# Tuning a nanobody against a short-chain dehydrogenase/reductase

The starting design is a 124-residue nanobody that leans mostly on its CDR3 loop, with some help from CDR1. Its target is a short-chain dehydrogenase/reductase from the Terrabacteria group, possibly just one domain of the protein. All structures and outcomes here come from computer prediction, not from measurement.

Target sequence: MTKTILITGTSSGLGKGTARLFAHEGWNVVATMRRPEEERDLVQLPNVLVTRLDVQDRVSIVSAIEAAIARFERIDAVFKVVRRQ

Starting nanobody: QVQLVESGGGLVQAGGSLRLSCAASGRTSSLDDTGWFRQAPGKEREFVAAISLSDGSTYYADSVKGRFTISRDNAKNTVYLQMNSLKPEDTAVYYCAAGNRSSPSSPANQYAYWGQGTQVTVSS

Folding the sequences together gives this model.
């Protein structure tokens, strides 16, 4: 059964690179960010779901988890991309 | 969670009309977009139409512009696809999909919630 990872802060930098890496390694990826409508690259990957998650918005966190389960049925790992500020 | 149920499919002669419905239930307040996709036998699922649940903006595939109209009834959590001037090439299973990306013309893989589909068959 294909594993699923949820990754925060995937709009650029390390987070985006990590999302691509896991997708190429055969994981399902939930690539989360504050403004998912602006993401144009990750949406082209068939095993990547781009969705909103704002750590200061608890409803968005719940919604992202629910979308992940609806799309991929499971979450096996969570990778929090830590950014200064 | 969110559940989507399509209805309104059927058999119709070319030139006819059908109205599809997509009723949403569950935690629907988290949805930003609702759209319709279709899949004919042996083909990939293709985008048909979408509507933003926040501002009501509508989007259509070129193949259906001027013939299909997407609309919504927020009180019933229902989105409609009015299909007029139907052609045999419109024959497909029509799927309702919903997401929270705020980008209604997104690829199918970006929609998290899907209905079971409703068959539309247009005879010549």
């Amino acid at each position: 059964m294909t594993k699923t990872i949820l990754i925060t802060g995937t709009s650029s930098g390390l987070g985006k690179g990590t999302a691509r890496l896991f997708a190429h390694e055969g994981w399902n990826v939930v690539a989360t960010m504050r403004r998912p409508e602006e993401e144009r690259d990750l949406v082209q990957l068939p095993n990547v779901l781009v969705t909103r998650l704002d750590v200061q918005d608890r409803v968005s966190i719940v919604s992202a988890i629910e979308a992940a389960i609806a799309r991929f049925e499971r979450i096996d790992a969570v990778f929090k991309v830590v950014r200064r500020q | 969670q969110v559940q989507l149920v399509e209805s309104g499919g059927g058999l119709v002669q070319a030139g006819g009309s059908l109205r599809l419905s997509c009723a949403a239930s569950g935690r629907t307040s988290s949805l930003d977009d609702t759209g319709w996709f279709r899949q004919a036998p042996g083909k990939e699922r293709e985008f048909v139409a979408a509507i933003s649940l926040s501002d009501g903006s509508t989007y259509y595939a070129d193949s259906v512009k001027g013939r299909f109209t997407i609309s919504r009834d927020n009180a019933k959590n229902t989105v409609y696809l009015q299909m007029n001037s139907l052609k045999p090439e419109d024959t497909a299973v029509y799927y309702c999909a919903a997401g929270n990306r705020s980008s209604p013309s997104s690829p199918a893989n970006q929609y998290a919630y899907w209905g079971q589909g409703t068959q539309v068959t247009v005879s010549s």

Residues are numbered sequentially along each chain, not by an antibody scheme.

On one side of the site, the binder's R101 lies across the target's P36, V43 and V50 and hydrogen-bonds to the backbone of P36 and E39. In the middle, the binder's N100 bonds to the target's T51, while N109 and Q110 reach exposed target backbone between V43 and V50. On the other side is a target helix, where the binder's A112 and Y113 rest against A67 and A70 and its R27 forms a salt bridge with E66.

Each mutant is built on the baseline, meaning the best design so far, and compared with it.

## CDR3 at the V43 patch and the T51 strand

In the S29F+R101L mutant, predicted recognition of the target is much poorer. The binder's S29 has no lasting contact to lose, but leucine cannot make R101's side-chain hydrogen bonds to the target backbone. The model fails to place this mutant reliably, so its contacts are unknown, and either substitution could be responsible.

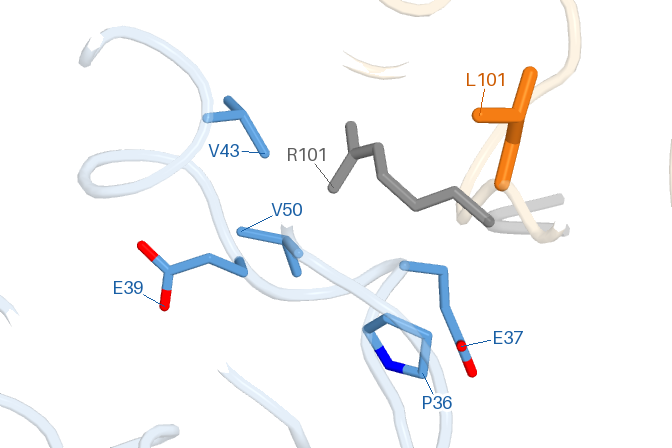
R101L beside the target's P36, E37, E39, V43 and V50, with the old side chain in gray, the new one in orange and target residues in blue. The close-ups each come from a single predicted structure, whose polar contacts are dashed; the text goes by what most predictions agree on, which may be fewer bonds.

The S30L+R101W+Y113R mutant probably binds far less strongly. The binder's S30 only grazes the target's S63, but the other substitutions replace R101's flexible chain with a rigid ring system and put a charge where Y113 meets the target's nonpolar A70. Both are plausible costs, though no dependable pose emerges to show what happens.

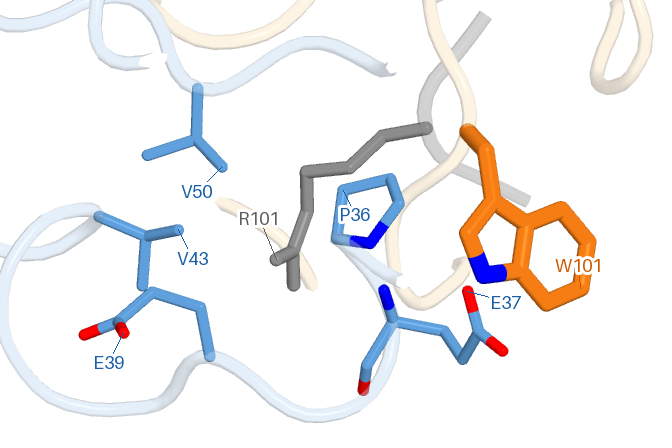
R101W with the target's P36, E37, E39, V43 and V50.

With R101L alone, predicted binding deteriorates sharply, and again the binder finds no clear position. Leucine would seem a natural partner for the target's P36, V43 and V50. In this loop, however, it apparently cannot make up for losing arginine's reach and backbone hydrogen bonds.

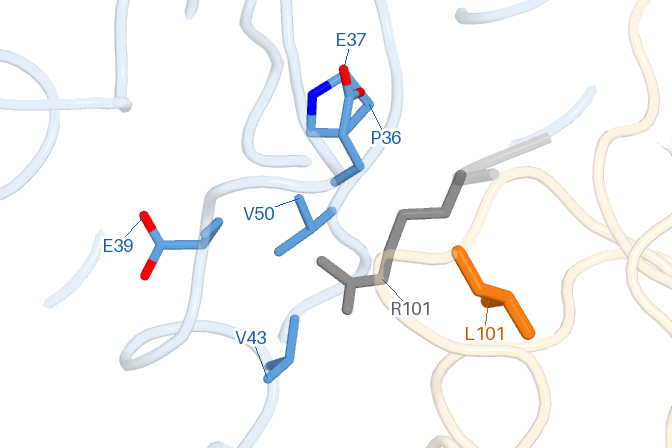
R101L with the target's P36, E37, E39, V43 and V50.

Against the baseline, N100Y likely loses on binding. The binder's N100 hydrogen-bonds to the target's T51, and a tyrosine ring would carry its polar group much farther out. Crowding is a reasonable guess, but the mutant's placement is too uncertain to confirm it.

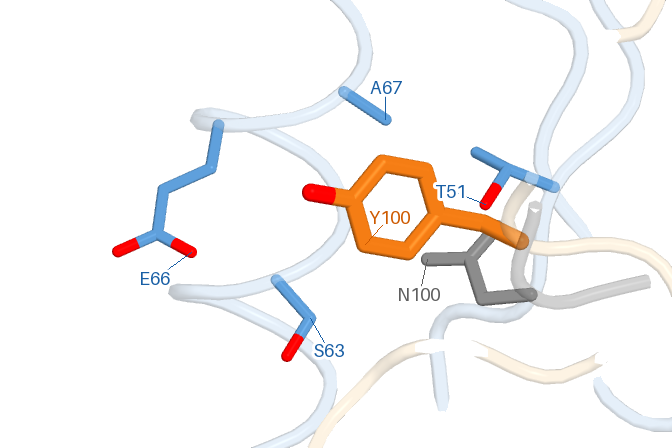
N100Y near the target's T51, S63, E66 and A67.

With R101L+S102G+S106P, the binder's hold on the target is predicted to tighten. L101 covers the target's P36, V43 and V50, and a main-chain hydrogen bond to E37 appears in place of arginine's bonds to P36 and E39. The binder's G102 just brushes E37, as serine did, and position 106 stays off the target.

Since R101L does badly alone, one or both of its companions must matter. Glycine allows more backbone angles and proline fewer, so they may shape the loop to seat the leucine. This mutant becomes the baseline.

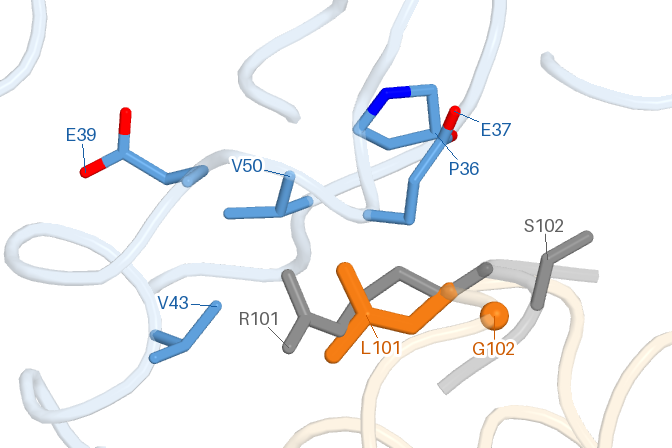
R101L and S102G with the target's P36, E37, E39, V43 and V50.

With N100T, binding is expected to increase relative to the baseline. Threonine keeps the hydrogen bond to the target's T51, so the contacts alone do not explain the gain. Its compact, branched side chain may make the same bond with less freedom to lose. T100 is carried forward.

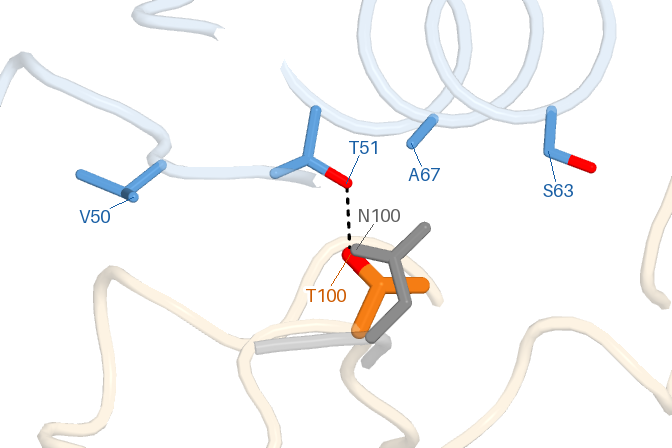
N100T among the target's V50, T51, S63 and A67.

## CDR1 and the flanks of CDR3

In the T34M mutant, predicted recognition is better. Neither threonine nor methionine at this CDR1 position stays in touch with the target. Any benefit is presumably indirect, perhaps through packing within the nanobody, and M34 joins the baseline.

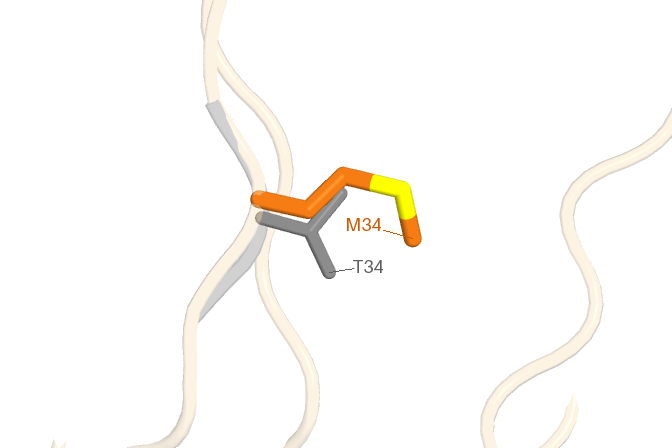
T34M, with no target residue close enough to be drawn.

The G102D+Q110F+Y113W mutant probably binds much less strongly, and the model cannot settle on a pose for it. In the baseline, the binder's Q110 hydrogen-bonds to the backbone of the target's V43, V48 and V50, which a phenylalanine side chain cannot do. Aspartate at 102 also brings a negative charge toward the target's E37, and tryptophan adds bulk by A67 and A70. The blame cannot be divided among them.

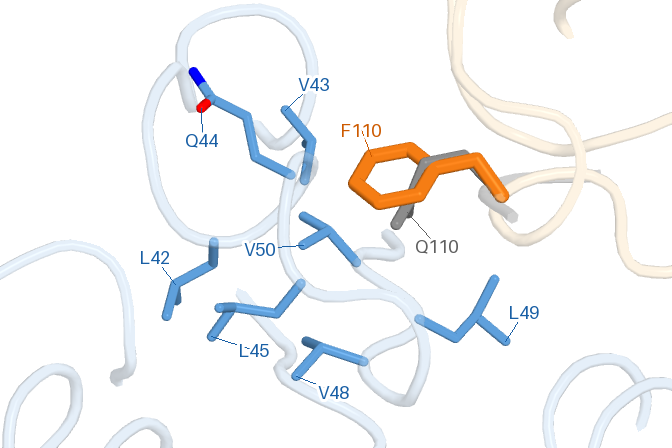
Q110F, laid onto the earlier design's pose, with the target's L42, V43, Q44, L45, V48, L49 and V50.

With S30N+S103T+Y111V, predicted binding deteriorates badly. The original residues make modest contacts: the binder's S103 rests on the target's E37, while S30 and Y111 skim the target's S63 and R71, respectively. These hardly explain so large a loss, and the mutant has no trustworthy pose. Branched side chains at 103 and 111 might alter the shape of CDR3.

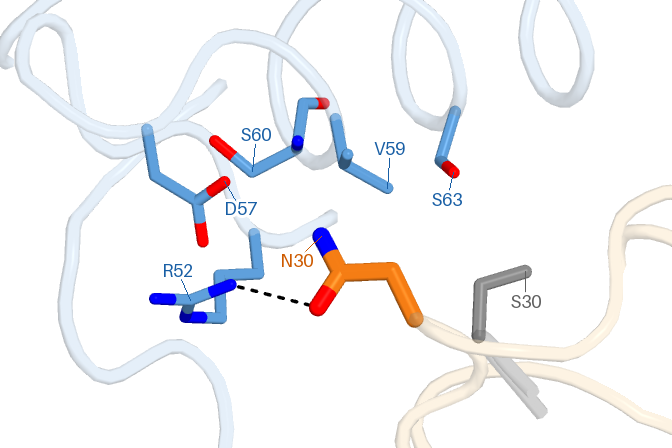
S30N near the target's R52, D57, V59, S60 and S63.

Against the baseline, T100K+N109T likely loses by a wide margin. The binder's K100 gives up the bond to the target's T51 and reaches S63 instead, touching it and bonding to its backbone. T109 keeps the contact with the target's P46 and the backbone bond to R71, but drops asparagine's bonds to the V43 and L45 backbone. Both substitutions thus remove polar anchors, and a new contact between the binder's Q1 and the target's E66 seems poor compensation.

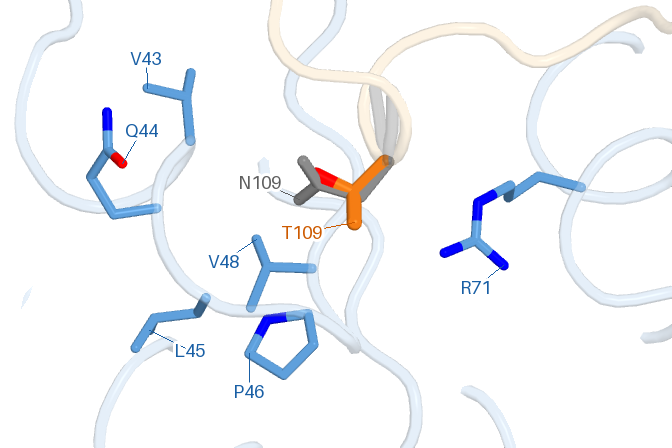
N109T with the target's V43, Q44, L45, P46, V48 and R71.

With D33E, the binder's hold is predicted to tighten. The substitution keeps the negative charge and lengthens the side chain by one carbon. Neither version engages the target consistently, so the contacts offer no explanation. E33 is kept.

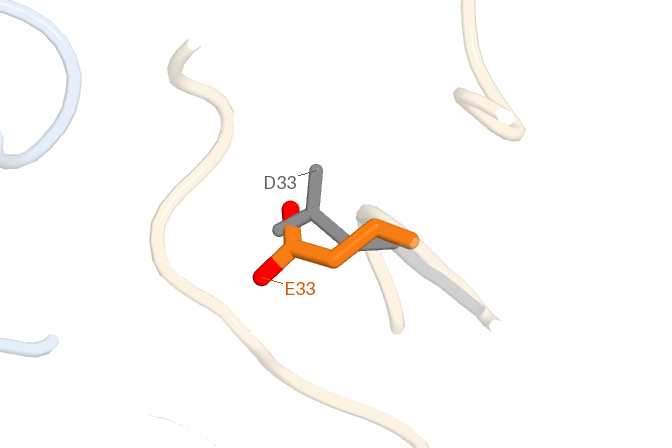
D33E, with no target residue near enough to be shown.

## The E66 helix and the V43 patch

With S30M+Y113F, binding is expected to rise above the baseline. The binder's M30 sits against the target's S63, which serine only grazed. F113 gives up tyrosine's hydrogen bond to the target's A67 backbone, but keeps its contacts with A67 and A70 and extends to E66.

Nearby binder residues adjust too. V2 takes over from Q1 in making a backbone hydrogen bond to E66, and R27 shifts its packing from E66 to S63 while keeping the salt bridge. This alanine-rich helix face seems to suit nonpolar cover, although neither substitution can be credited alone. Both enter the baseline.

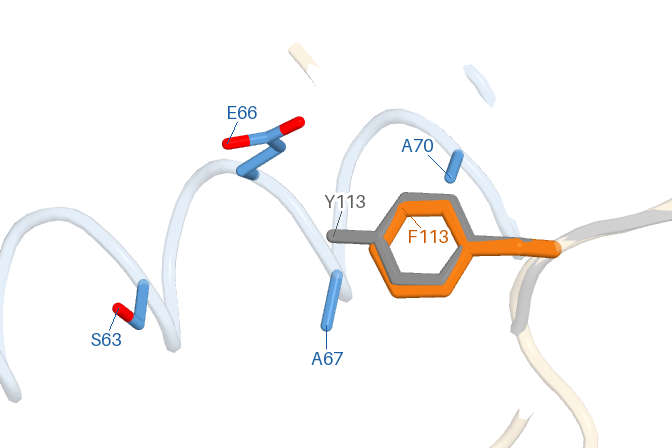
Y113F against the target's S63, E66, A67 and A70.

In the L101R mutant, predicted recognition is much poorer. The restored arginine regains its bonds to the target's P36 and E39 backbone and keeps leucine's contacts, but it brings a positive charge close to the target's R40. The binder's Q110 also loses its bond to the target's V43 backbone, and R27 slips off S63. Arginine beats leucine in the starting loop and loses here, so the preference appears to depend on the rest of the binder.

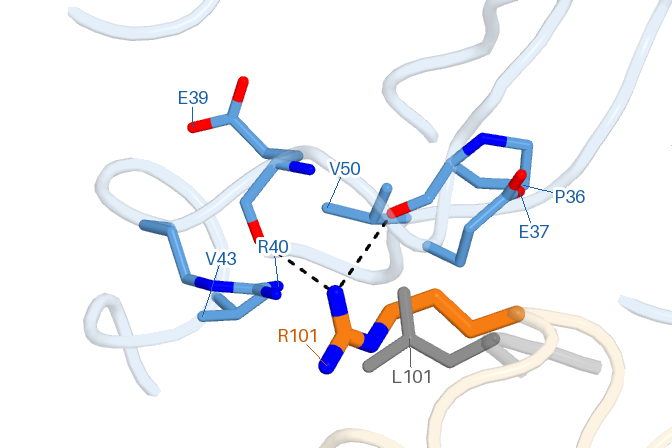
L101R with the target's P36, E37, E39, R40, V43 and V50.

The F113L mutant probably binds far less strongly. Of the target's E66, A67 and A70, leucine reaches only A70. The binder's M30 picks up A67, but Q1 and V2 lose their contacts with E66, and R27 loses S63. Being hydrophobic is apparently not enough at 113, where a broad ring may also help seat the neighboring binder residues.

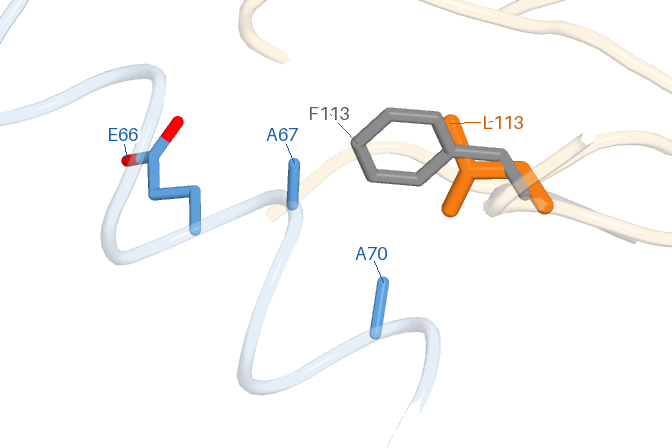
F113L beside the target's E66, A67 and A70.

With L101K, predicted binding deteriorates steeply. Lysine bonds to the target's P36 and E39 backbone as arginine does, but it no longer covers V50. The binder's S103 comes away from the target's E37, and Q110 again loses its bond to the V43 backbone. That last loss is common to both long, positive side chains, which suggests that their extra hydrogen bonds come at the expense of the loop's overall fit.

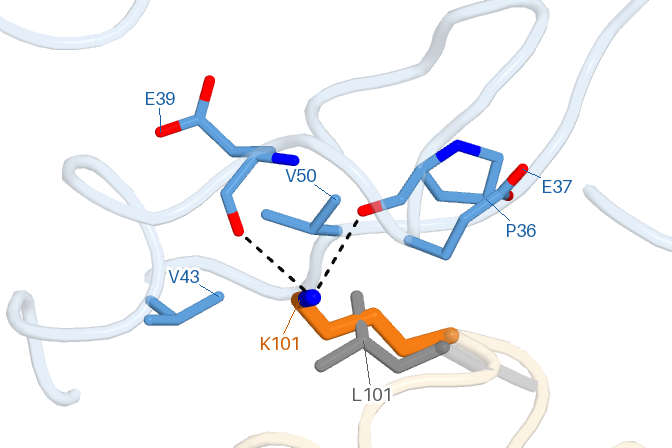
L101K with the target's P36, E37, E39, V43 and V50.

## The L49–A67 surface and the CDR3 loop

Against the baseline, A112Y likely loses heavily on binding. The binder's A112 tucks its methyl group against the target's L49 and A67, where a strand meets the helix. Tyrosine is probably too large for that space, though the model gives no reliable placement in which to check.

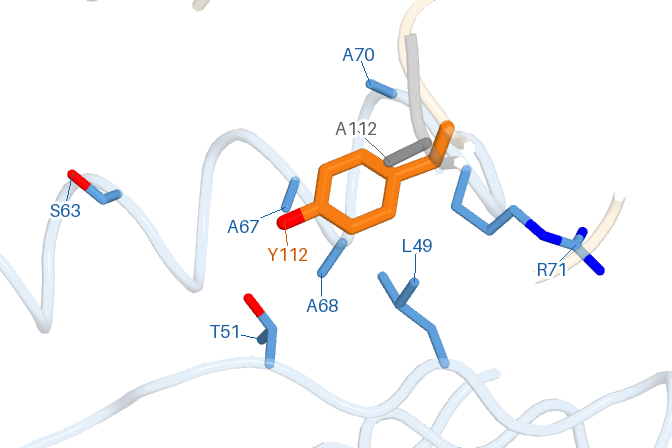
A112Y, laid onto the earlier design's pose, with the target's L49, T51, S63, A67, A68, A70 and R71.

With S103R+Y111F+A112L, the binder's hold is predicted to loosen greatly. R103 keeps the contact with the target's E37 and bonds to the E39 backbone, but it also presses against the like-charged R40. F111 loses tyrosine's faint contact with the target's R71, while L112 adds R71 to L49 and A67.

Along the target helix, the binder's M30 gains E66 and A67, while Q1, V2 and R27 all lose contacts. Charge repulsion or extra bulk at 112 could each be at fault. Either way, new contacts do not guarantee a better fit.

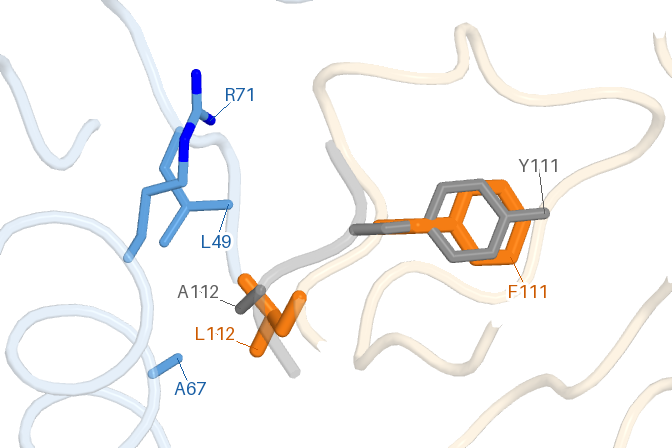
A112L and Y111F with the target's L49, A67 and R71.

With R27K+L101G+P107G, binding is expected to fall far below the baseline, and no clear pose remains. The glycines remove the side chains with which the binder's L101 and P107 cover the target's V43 patch, and they probably make CDR3 floppier. Lysine at 27 keeps the charge that pairs with the target's E66, but its own effect cannot be separated out.

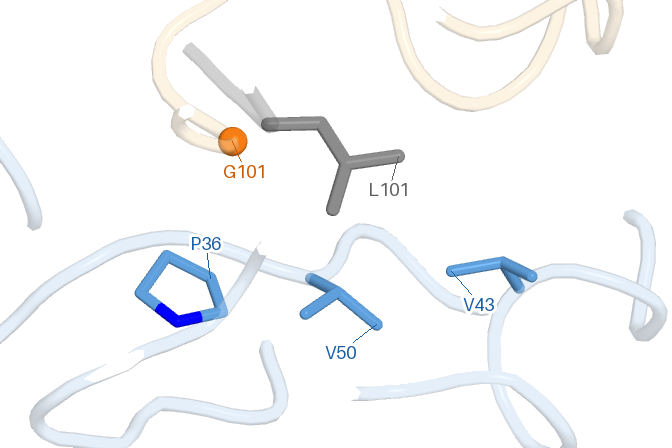
L101G with the target's P36, V43 and V50.

In the T100N+L101S mutant, predicted recognition is much poorer. The binder's N100 keeps the bond to the target's T51 and adds a main-chain bond with R52, but S101 only skims the target's P36, E37, V50 and T51. The binder's M30 gains contacts with the target's R52, V59 and S60, while Q1 and V2 leave E66 and S103 leaves E37. Uncovering the nonpolar patch is a likely cause, though undoing the earlier N100T gain may contribute.

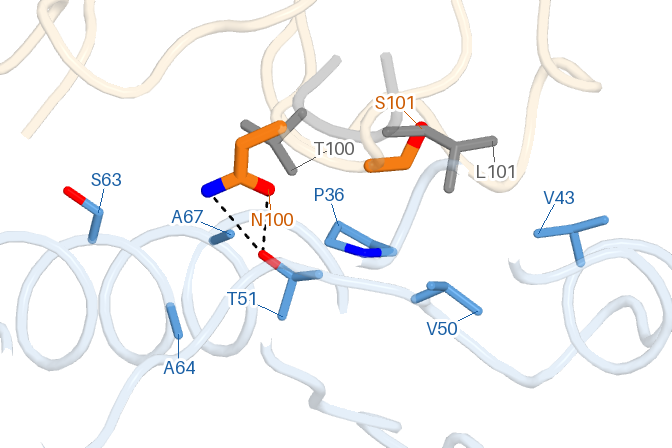
T100N and L101S with the target's P36, V43, V50, T51, S63, A64 and A67.

## What this target wants from a binder

The best design overall carries S30M+D33E+T34M+N100T+R101L+S102G+S106P+Y113F. It is predicted to bind far better than the starting nanobody, and its interface is modelled with confidence.

Final nanobody: QVQLVESGGGLVQAGGSLRLSCAASGRTSMLDEMGWFRQAPGKEREFVAAISLSDGSTYYADSVKGRFTISRDNAKNTVYLQMNSLKPEDTAVYYCAAGTLGSPSPPANQYAFWGQGTQVTVSS

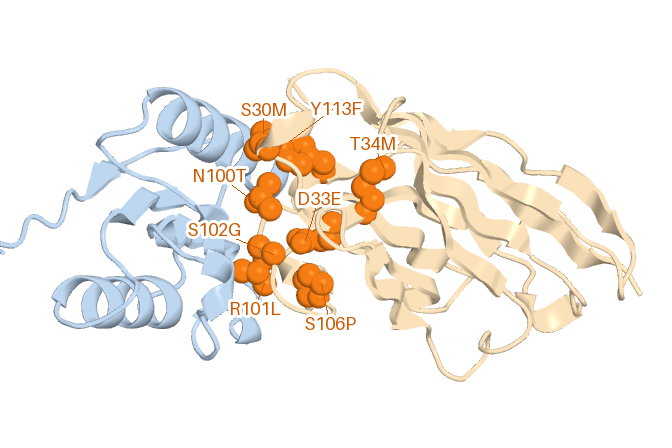
The whole final complex, with the target in pale blue, the binder in pale orange and the side chains that differ from the start as orange spheres.

The predictions favor nonpolar cover on both sides of the site. Over the target's P36, V43 and V50, that means leucine at binder position 101, supported by P107, provided it comes with the G102 and P106 pair. On the target helix, they favor an aromatic ring at binder position 113, with F113 and M30 the best combination tried, and a small A112 against the target's L49 and A67.

The favored design also keeps well-placed polar anchors. The binder's T100 bonds to the target's T51, the amides of N109 and Q110 bond to exposed target backbone, and R27 pairs with the target's E66. The last three are changed only alongside other substitutions, so their individual worth is less certain. Away from the target, the binder's E33 and M34 help for reasons the contacts do not reveal.

The predictions argue against bulk at binder positions 100 and 112, leucine in place of the ring at 113, and arginine or lysine at 101 once the loop has changed. Mutants that shrink L101, strip the amides from 109 or 110, or bring positive charge toward the target's R40 also fare poorly, even when they add new contacts.